The site on this target, a histidine kinase-like protein from Actinophytocola, poses a mixed chemical problem. Its helices expose greasy valine, leucine and phenylalanine side chains close to charged arginines and glutamates. A binder has to cover the former without leaving the latter buried and unpaired.

Target sequence: MTLPFADPATLILPTADEPAPAVVRGWVRIELAAVPVVPRLRTAFVAEELVRNARQHGEPPFVLRVALDRSVSALRVYVEDCAPHSGGAWRTRGGLALVDGLSRGWGVERRVRAKTVWAEVPL

Starting minibinder, 73 residues: MSKSEDKAAEAFFELMDFFAQAKKGDNKKYKDFFSRFKALLKESSKSDKKKIKKMLISNPQFKELYKEVKKVL

Predicted starting complex, target first:
């Protein structure tokens, strides 16, 4: 199954109590089955780490989205959480070092009551 | 080897090199990454396991890594 560029695949994690690592791994395996194995593995690592970060620093629901962007030969991974304030410590030390090393780029987009961390994983 | 297989092997070496650098920096984080890597391999399809096994076996620098993961491949 090939992910369309305009319609990202979406996984909703409605509470903080779910065993998110296993759920994310299974979801990535299914949704990205048509993606070559190594980019799929890299995307699974990135997605798990972004979800872990969201659970440590934000509030549910957590929304994971992945889209294939063929124009730049990359997968775009997005994790949104309900961040009540901008008080969380966003550092690469221990938290996002894996994302920084495995992605072509990443960033944070903040809104009033939510934030999205995104990453671009090369194919 | 096909061009597709060569590209996959190169991407695999990049991922494994990242793990090697992470091990040097933070042993606890490396153990976490490795546990997650084994879970991903165990849950992979037969076809994907064969591709990963081929990449691990074809490069001597992965000899010890292969020994660590071959039970789940």
């Amino acid at each position: 199954m090939t992910l369309p560029f305009a319609d990202p695949a979406t996984l909703i994690l409605p509470t903080a109590d779910e065993p998110a690592p296993a759920v994310v791994r299974g979801w990535v395996r299914i949704e990205l089955a048509a993606v070559p194995v190594v980019p799929r593995l890299r995307t699974a690592f990135v997605a798990e780490e972004l979800v872990r970060n969201a659970r440590q620093h934000g509030e549910p629901p957590f929304v994971l989205r992945v889209a294939l962007d063929r124009s730049v030969s990359a997968l775009r991974v997005y994790v949104e959480d309900c961040a009540p304030h901008s008080g969380g410590a966003w550092r690469t030390r221990g938290g996002l070092a894996l994302v920084d090393g495995l992605s072509r780029g990443w960033g944070v987009e903040r809104r009033v009551r939510a934030k999205t961390v995104w990453a671009e994983v090369p194919l | 080897m096909s061009k597709s297989e060569d590209k996959a092997a190169e991407a695999f070496f990049e991922l494994m090199d990242f793990f090697a650098q992470a091990k040097k920096g933070d042993n606890k984080k490396y153990k976490d990454f490795f546990s997650r890597f084994k879970a991903l391999l165990k849950e992979s399809s037969k076809s994907d396991k064969k591709k990963i096994k081929k990449m691990l076996i074809s490069n001597p620098q992965f000899k010890e890594l292969y020994k660590e993961v071959k039970k789940v491949l």

Every structure and outcome here is computed, judged at the interface of a predicted complex, and none is measured. Each variant makes one substitution in the reference, the best design up to that point, and is set aside unless it does better.

## Variant 1: A8V

Problem: What is the expected binding outcome of A8V, in the binder's first helix?

Solution: Probably greatly diminished binding. The alanine only grazes target V38, and with valine the complex cannot be modelled reliably. A larger side chain may be hard to accommodate here.

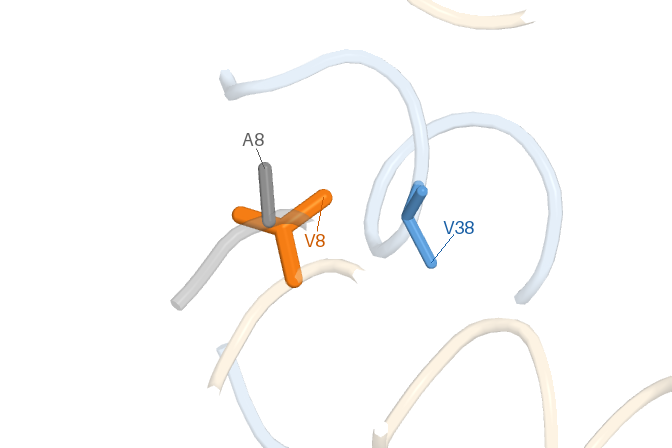
A8V beside target V38, with the old side chain gray, the new one orange and target residues blue. In every panel, a dashed line is a polar contact in that particular model; the description keeps to bonds found in a majority of the models.

## Variant 2: D32F

Problem: If D32F were made in the second helix, would binding suffer?

Solution: Yes, it is predicted to suffer. The aspartate forms a salt bridge with target R52, which phenylalanine cannot do. The variant finds no dependable placement, suggesting that the charge pair helps position the binder.

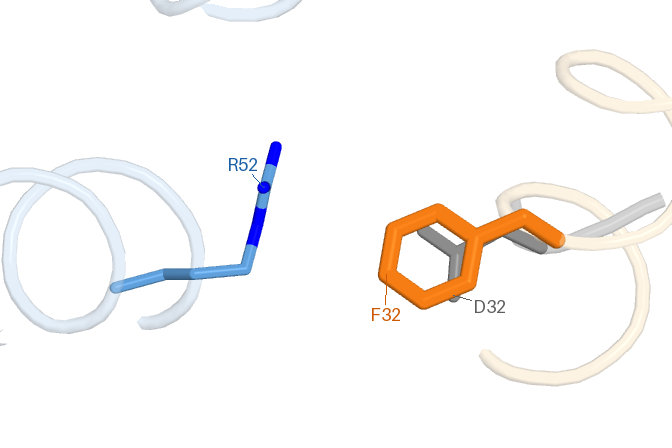
D32F beside target R52.

## Variant 3: F12I

Problem: Which direction does affinity move with F12I, in the first helix?

Solution: Steeply downward, in the prediction. The phenylalanine rests against target V38, while isoleucine leaves the binding mode uncertain. Both are hydrophobic, so the ring's size and flat shape probably matter.

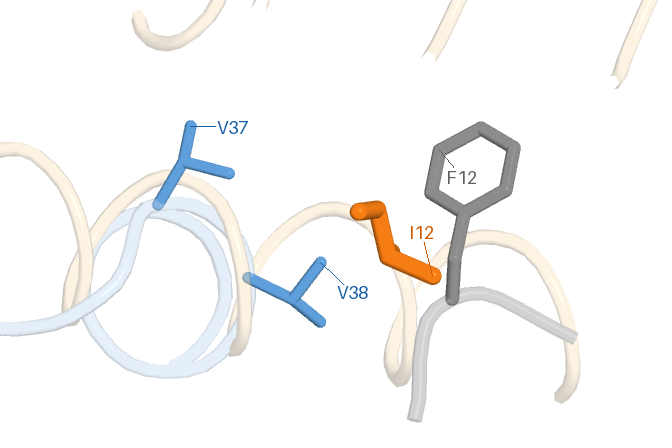
F12I laid onto the reference's pose, with target V37 and V38.

## Variant 4: D48S

Problem: What is the expected outcome of D48S, in the third helix?

Solution: Probably much weaker binding. The aspartate touches target V37 and pairs with target R40. Serine is shorter and neutral, and yields no trustworthy complex. Aspartate's particular combination of reach and charge may be what fits.

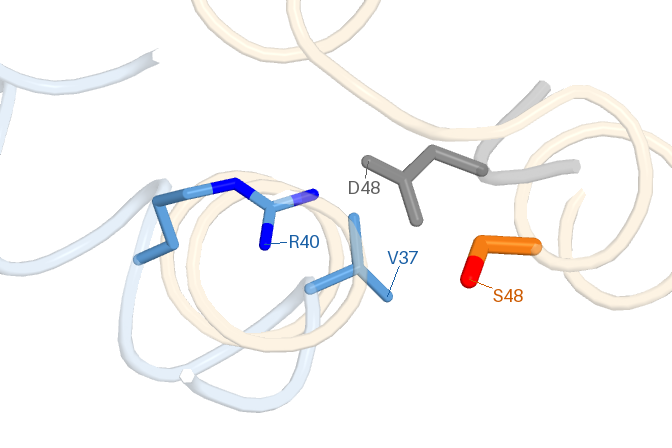
D48S laid onto the reference's pose, with target V37 and R40.

## Variant 5: L40F

Problem: If L40F were made in the second helix, would binding suffer?

Solution: No, predicted binding improves greatly. The leucine contacts target R25, L41, A44 and F45. Phenylalanine keeps L41 and A44 but trades the others for target V37 and R40, plausibly filling this hydrophobic stretch better.

Elsewhere, binder F12 and L15 reach target L41, and binder A11 gains a backbone hydrogen bond with target R42. Binder F37 loses target F45, and binder E43 loses a backbone hydrogen bond with target R29. L40F is carried forward in the new reference.

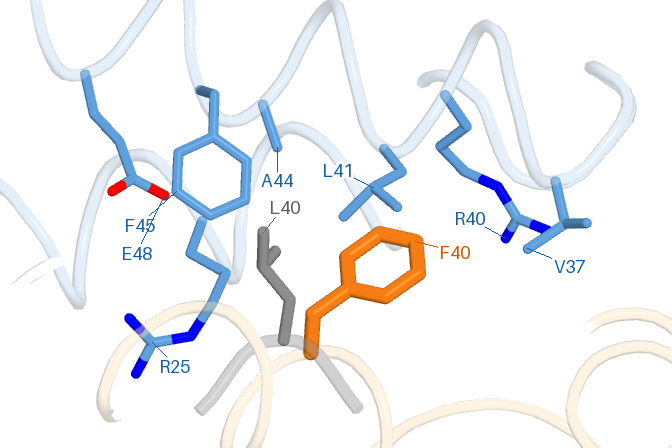
L40F among target R25, V37, R40, L41, A44 and F45.

## Variant 6: F12L

Problem: Which direction does affinity move with F12L?

Solution: Downward, by the model. Binder F12 now spans target V38 and L41, whereas leucine reaches only V38. Binder F37 regains target F45, but binder F18 loses target L102 and binder K51 loses target V37. As with isoleucine, a smaller aliphatic group seems a poor stand-in for the ring.

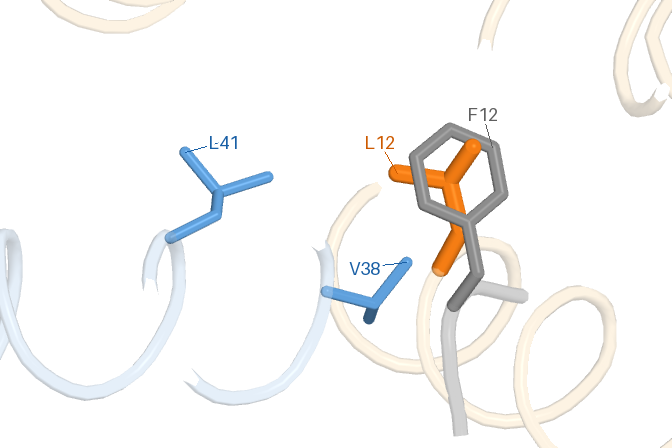
F12L beside target V38 and L41.

## Variant 7: A11R

Problem: What is the expected outcome of A11R, in the first helix?

Solution: Probably diminished binding. The alanine has a backbone hydrogen bond with target R42, while arginine makes no lasting contact. Binder A9 and F12 gain contacts as binder L15 and F18 lose some. A long cation next to the target's arginine may unsettle the helix.

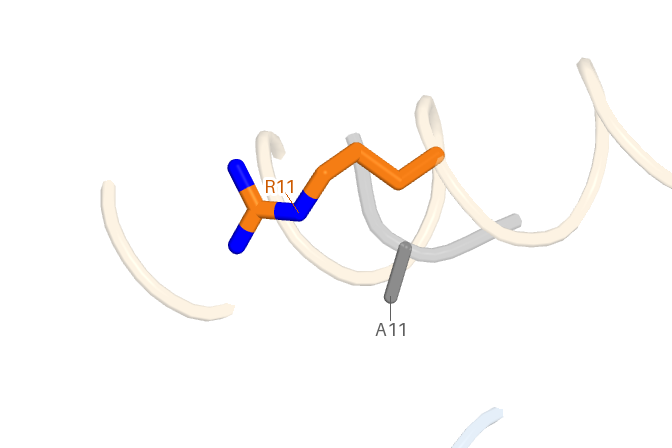
A11R with the old binder laid onto the new pose, and no target residue near enough to draw.

## Variant 8: E43Q

Problem: If E43Q were made in the second helix, would binding suffer?

Solution: Yes, and heavily, according to the prediction. The glutamate forms a salt bridge with target R25, whereas glutamine merely leans on target R29. The two side chains are nearly the same size, which points to the negative charge as the valuable feature.

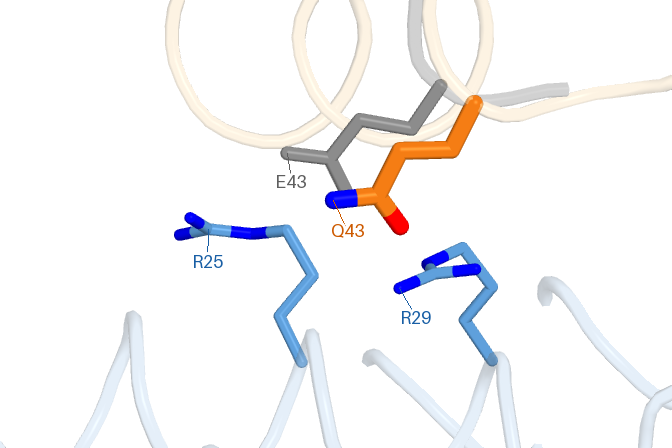
E43Q beside target R25 and R29.

## Variant 9: A8I

Problem: Which direction does affinity move with A8I?

Solution: The computed affinity moves downward. Isoleucine turns alanine's glancing contact with target V38 into real packing, but binder F12 loses target L41 and binder F18 loses target L102. The added bulk may prop the first helix away from the surface.

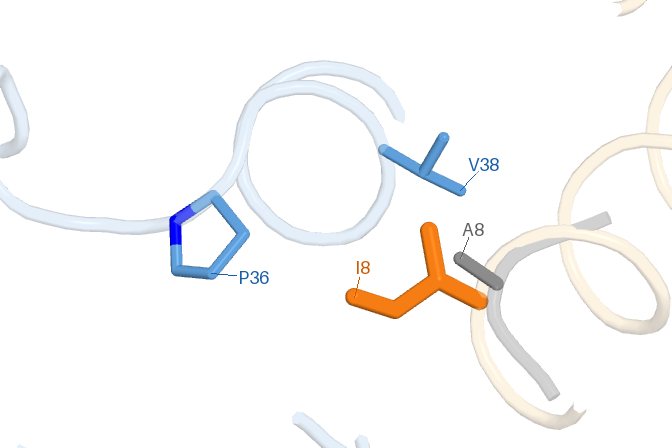
A8I beside target P36 and V38.

## Variant 10: F33Y

Problem: What is the expected outcome of F33Y, in the second helix?

Solution: Probably improved binding. In the reference, the phenylalanine lies against target F45. Tyrosine keeps that contact and adds target L98, while binder A11 settles against target R42. No hydrogen bond appears for the hydroxyl, so the benefit may come from a slightly longer aromatic group covering more surface. F33Y joins L40F in the reference.

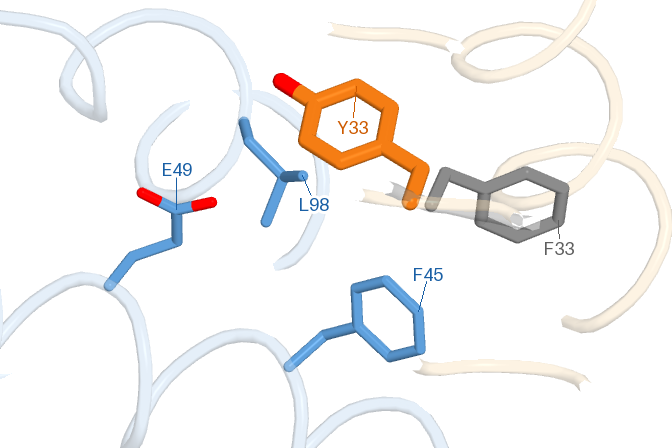
F33Y with target F45, E49 and L98.

## Variant 11: K7Y

Problem: If K7Y were made in the first helix, would binding suffer?

Solution: Yes, a large loss is predicted. The lysine just brushes target L123, at the end of the chain, and tyrosine lies against target P122 instead. That small change in contacts does not explain so large a drop.

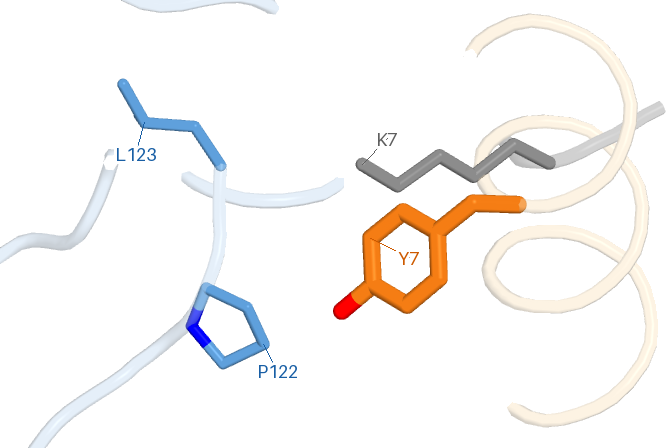
K7Y beside target P122 and L123.

## Variant 12: D48E

Problem: Which direction does affinity move with D48E?

Solution: Sharply downward, in the model. Like aspartate, glutamate touches target V37 and forms a salt bridge with target R40, so the contacts offer no explanation. The extra methylene may strain the geometry, and charge alone appears insufficient here.

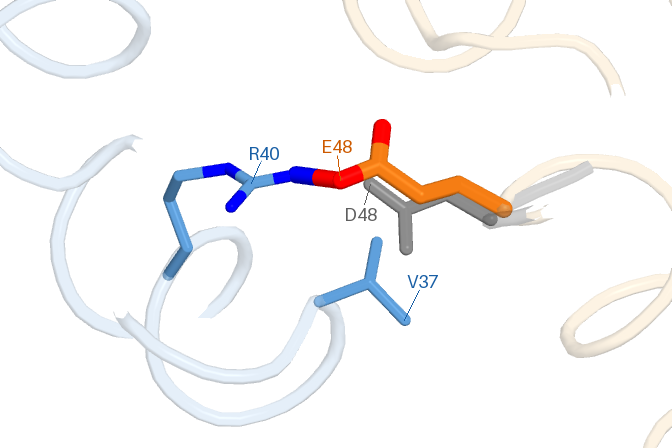
D48E with target V37 and R40.

## Variant 13: D32I

Problem: What is the expected outcome of D32I?

Solution: Probably far weaker binding. The aspartate pairs with target R52 but also sits near the like charge of target E49. Isoleucine removes both the attraction and the repulsion, and the binder's placement becomes unreliable. Together with D32F, this suggests that the salt bridge is worth the awkward neighbour.

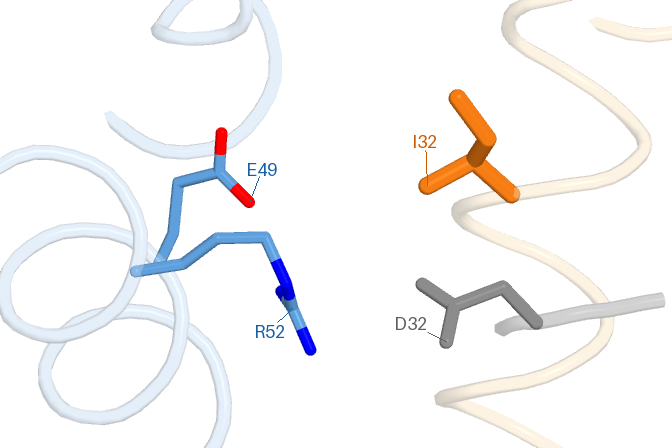
D32I near target E49 and R52.

## Variant 14: L15Y

Problem: If L15Y were made in the first helix, would binding suffer?

Solution: Yes, the model expects it to. The leucine nestles among target L41, F45 and L102. Tyrosine meets target L98, G101 and L102 instead, and the binder shifts. Binder A9 and F12 gain contacts, but binder A11 and E14 lose their hold on target R42. The ring seems too large for leucine's niche.

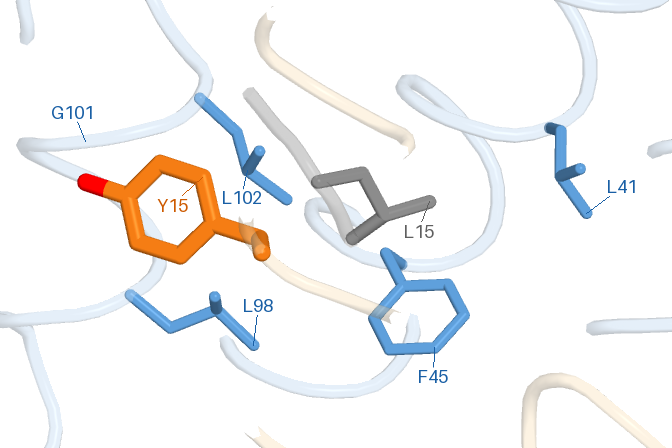
L15Y among target L41, F45, L98, G101 and L102.

## Variant 15: K51L

Problem: Which direction does affinity move with K51L, in the third helix?

Solution: A long way downward, as computed. The lysine lies against target V37, presumably through its hydrocarbon stem. Leucine might seem a natural partner for valine, yet no convincing complex emerges. The original contact does not reveal why.

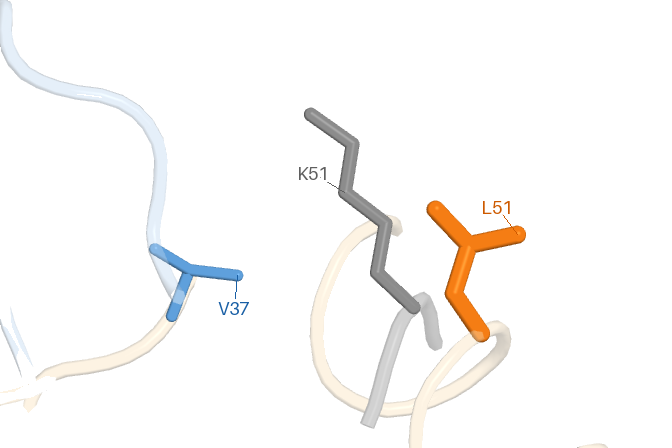
K51L laid onto the reference's pose, with target V37.

## Variant 16: D48Y

Problem: What is the expected outcome of D48Y?

Solution: Probably severely diminished binding. Aspartate's contact with target V37 and its salt bridge to target R40 both vanish. The binder adopts a different pose, in which tyrosine has no consistent partner. With serine and glutamate also faring poorly, this position appears selective for both size and charge.

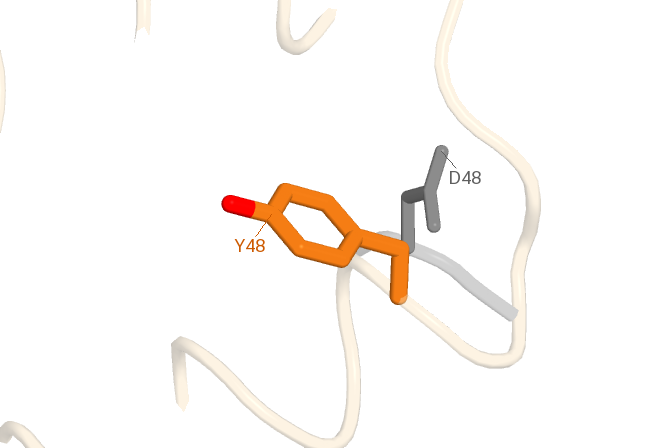
D48Y with the old binder laid onto the new pose, and no target residue near enough to draw.

## Variant 17: A8L

Problem: If A8L were made, would binding suffer?

Solution: Yes, predicted binding weakens. Leucine presses on target V38, which alanine only skims, and binder A11 joins it there. However, A11 loses its hydrogen bond and packing with target R42, and binder K51 loses target V37. As with valine and isoleucine, bulk here seems to disturb the surrounding fit.

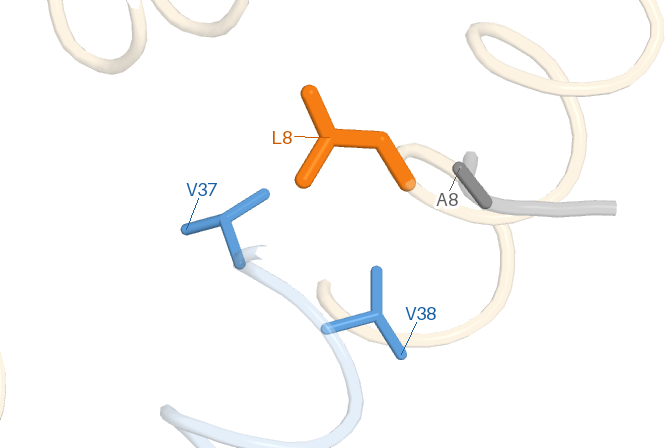
A8L with the old binder laid onto the new pose, beside target V37 and V38.

## Variant 18: L15A

Problem: Which direction does affinity move with L15A?

Solution: The prediction is strongly downward. Leucine touches target L41, F45 and L102, but alanine holds on to none of them. As with L15Y, binder A9 and F12 gain contacts while binder A11 and E14 let go of target R42. The niche apparently suits a medium-sized hydrophobic group.

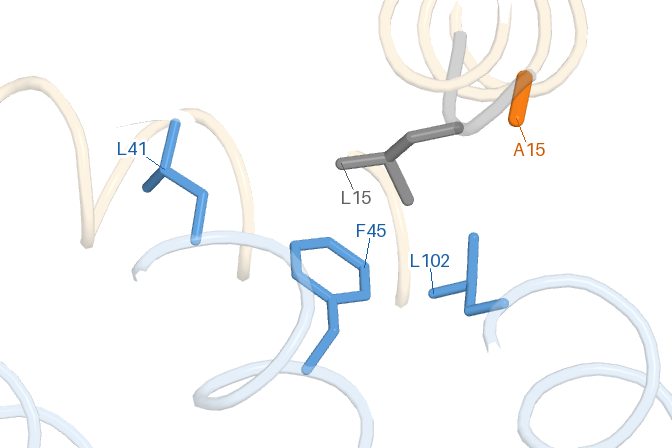
L15A with target L41, F45 and L102.

## Variant 19: Y33R

Problem: What is the expected outcome of Y33R?

Solution: Probably diminished binding. Arginine reaches target F45 and L98, just as tyrosine does. Binder E43 adds packing with target R25, but binder A11 loses its packing with target R42, as does binder R36 with target E48. A flexible, charged chain probably covers this greasy patch less well than a ring.

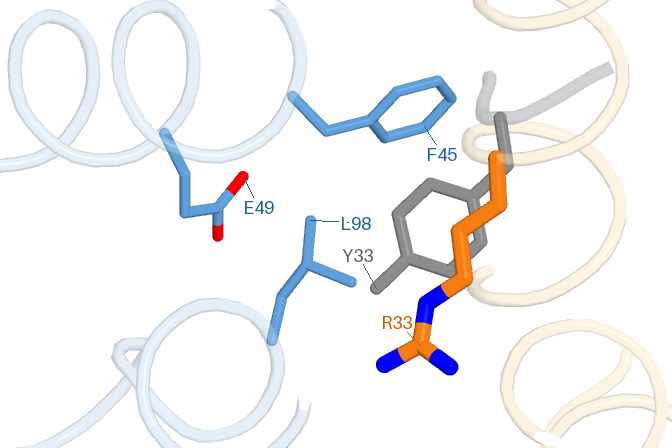
Y33R with target F45, E49 and L98.

## What the target wants

The best design overall carries L40F and F33Y. Its modelled interface is confident, and it is predicted to bind far better than the start.

Final sequence: MSKSEDKAAEAFFELMDFFAQAKKGDNKKYKDYFSRFKAFLKESSKSDKKKIKKMLISNPQFKELYKEVKKVL

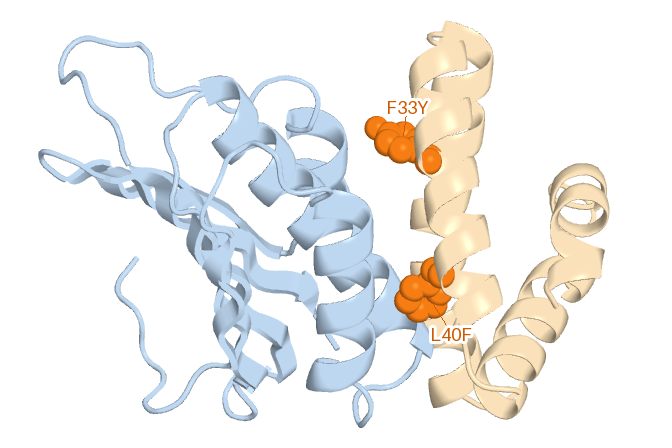
The final complex, with the target pale blue, the binder pale orange and the side chains that differ from the start as orange spheres.

The predictions favor a hydrophobic centre with closely matched shapes. On the binder, that means phenylalanine at 40 against target V37, R40, L41 and A44, tyrosine at 33 over target F45 and L98, phenylalanine at 12 across target V38 and L41, and leucine at 15 among target L41, F45 and L102. Binder F18, F19, F37, I52 and M55 extend this surface, though none was varied.

Around it, the predictions favor acids facing the target's arginines: binder D32 with R52, binder E43 with R25 and R29, and binder D48 with R40. Binder E14 also pairs with target R42, and binder R36 with target E48 and E49, both untested.

The models argue against neutralizing the acids at binder positions 32, 43 and 48, or even lengthening D48. They also disfavor enlarging binder A8 or A11, shrinking F12, resizing L15 and putting arginine at 33. The binder's lysines at 7 and 51 are best kept too, although their contacts do not show why.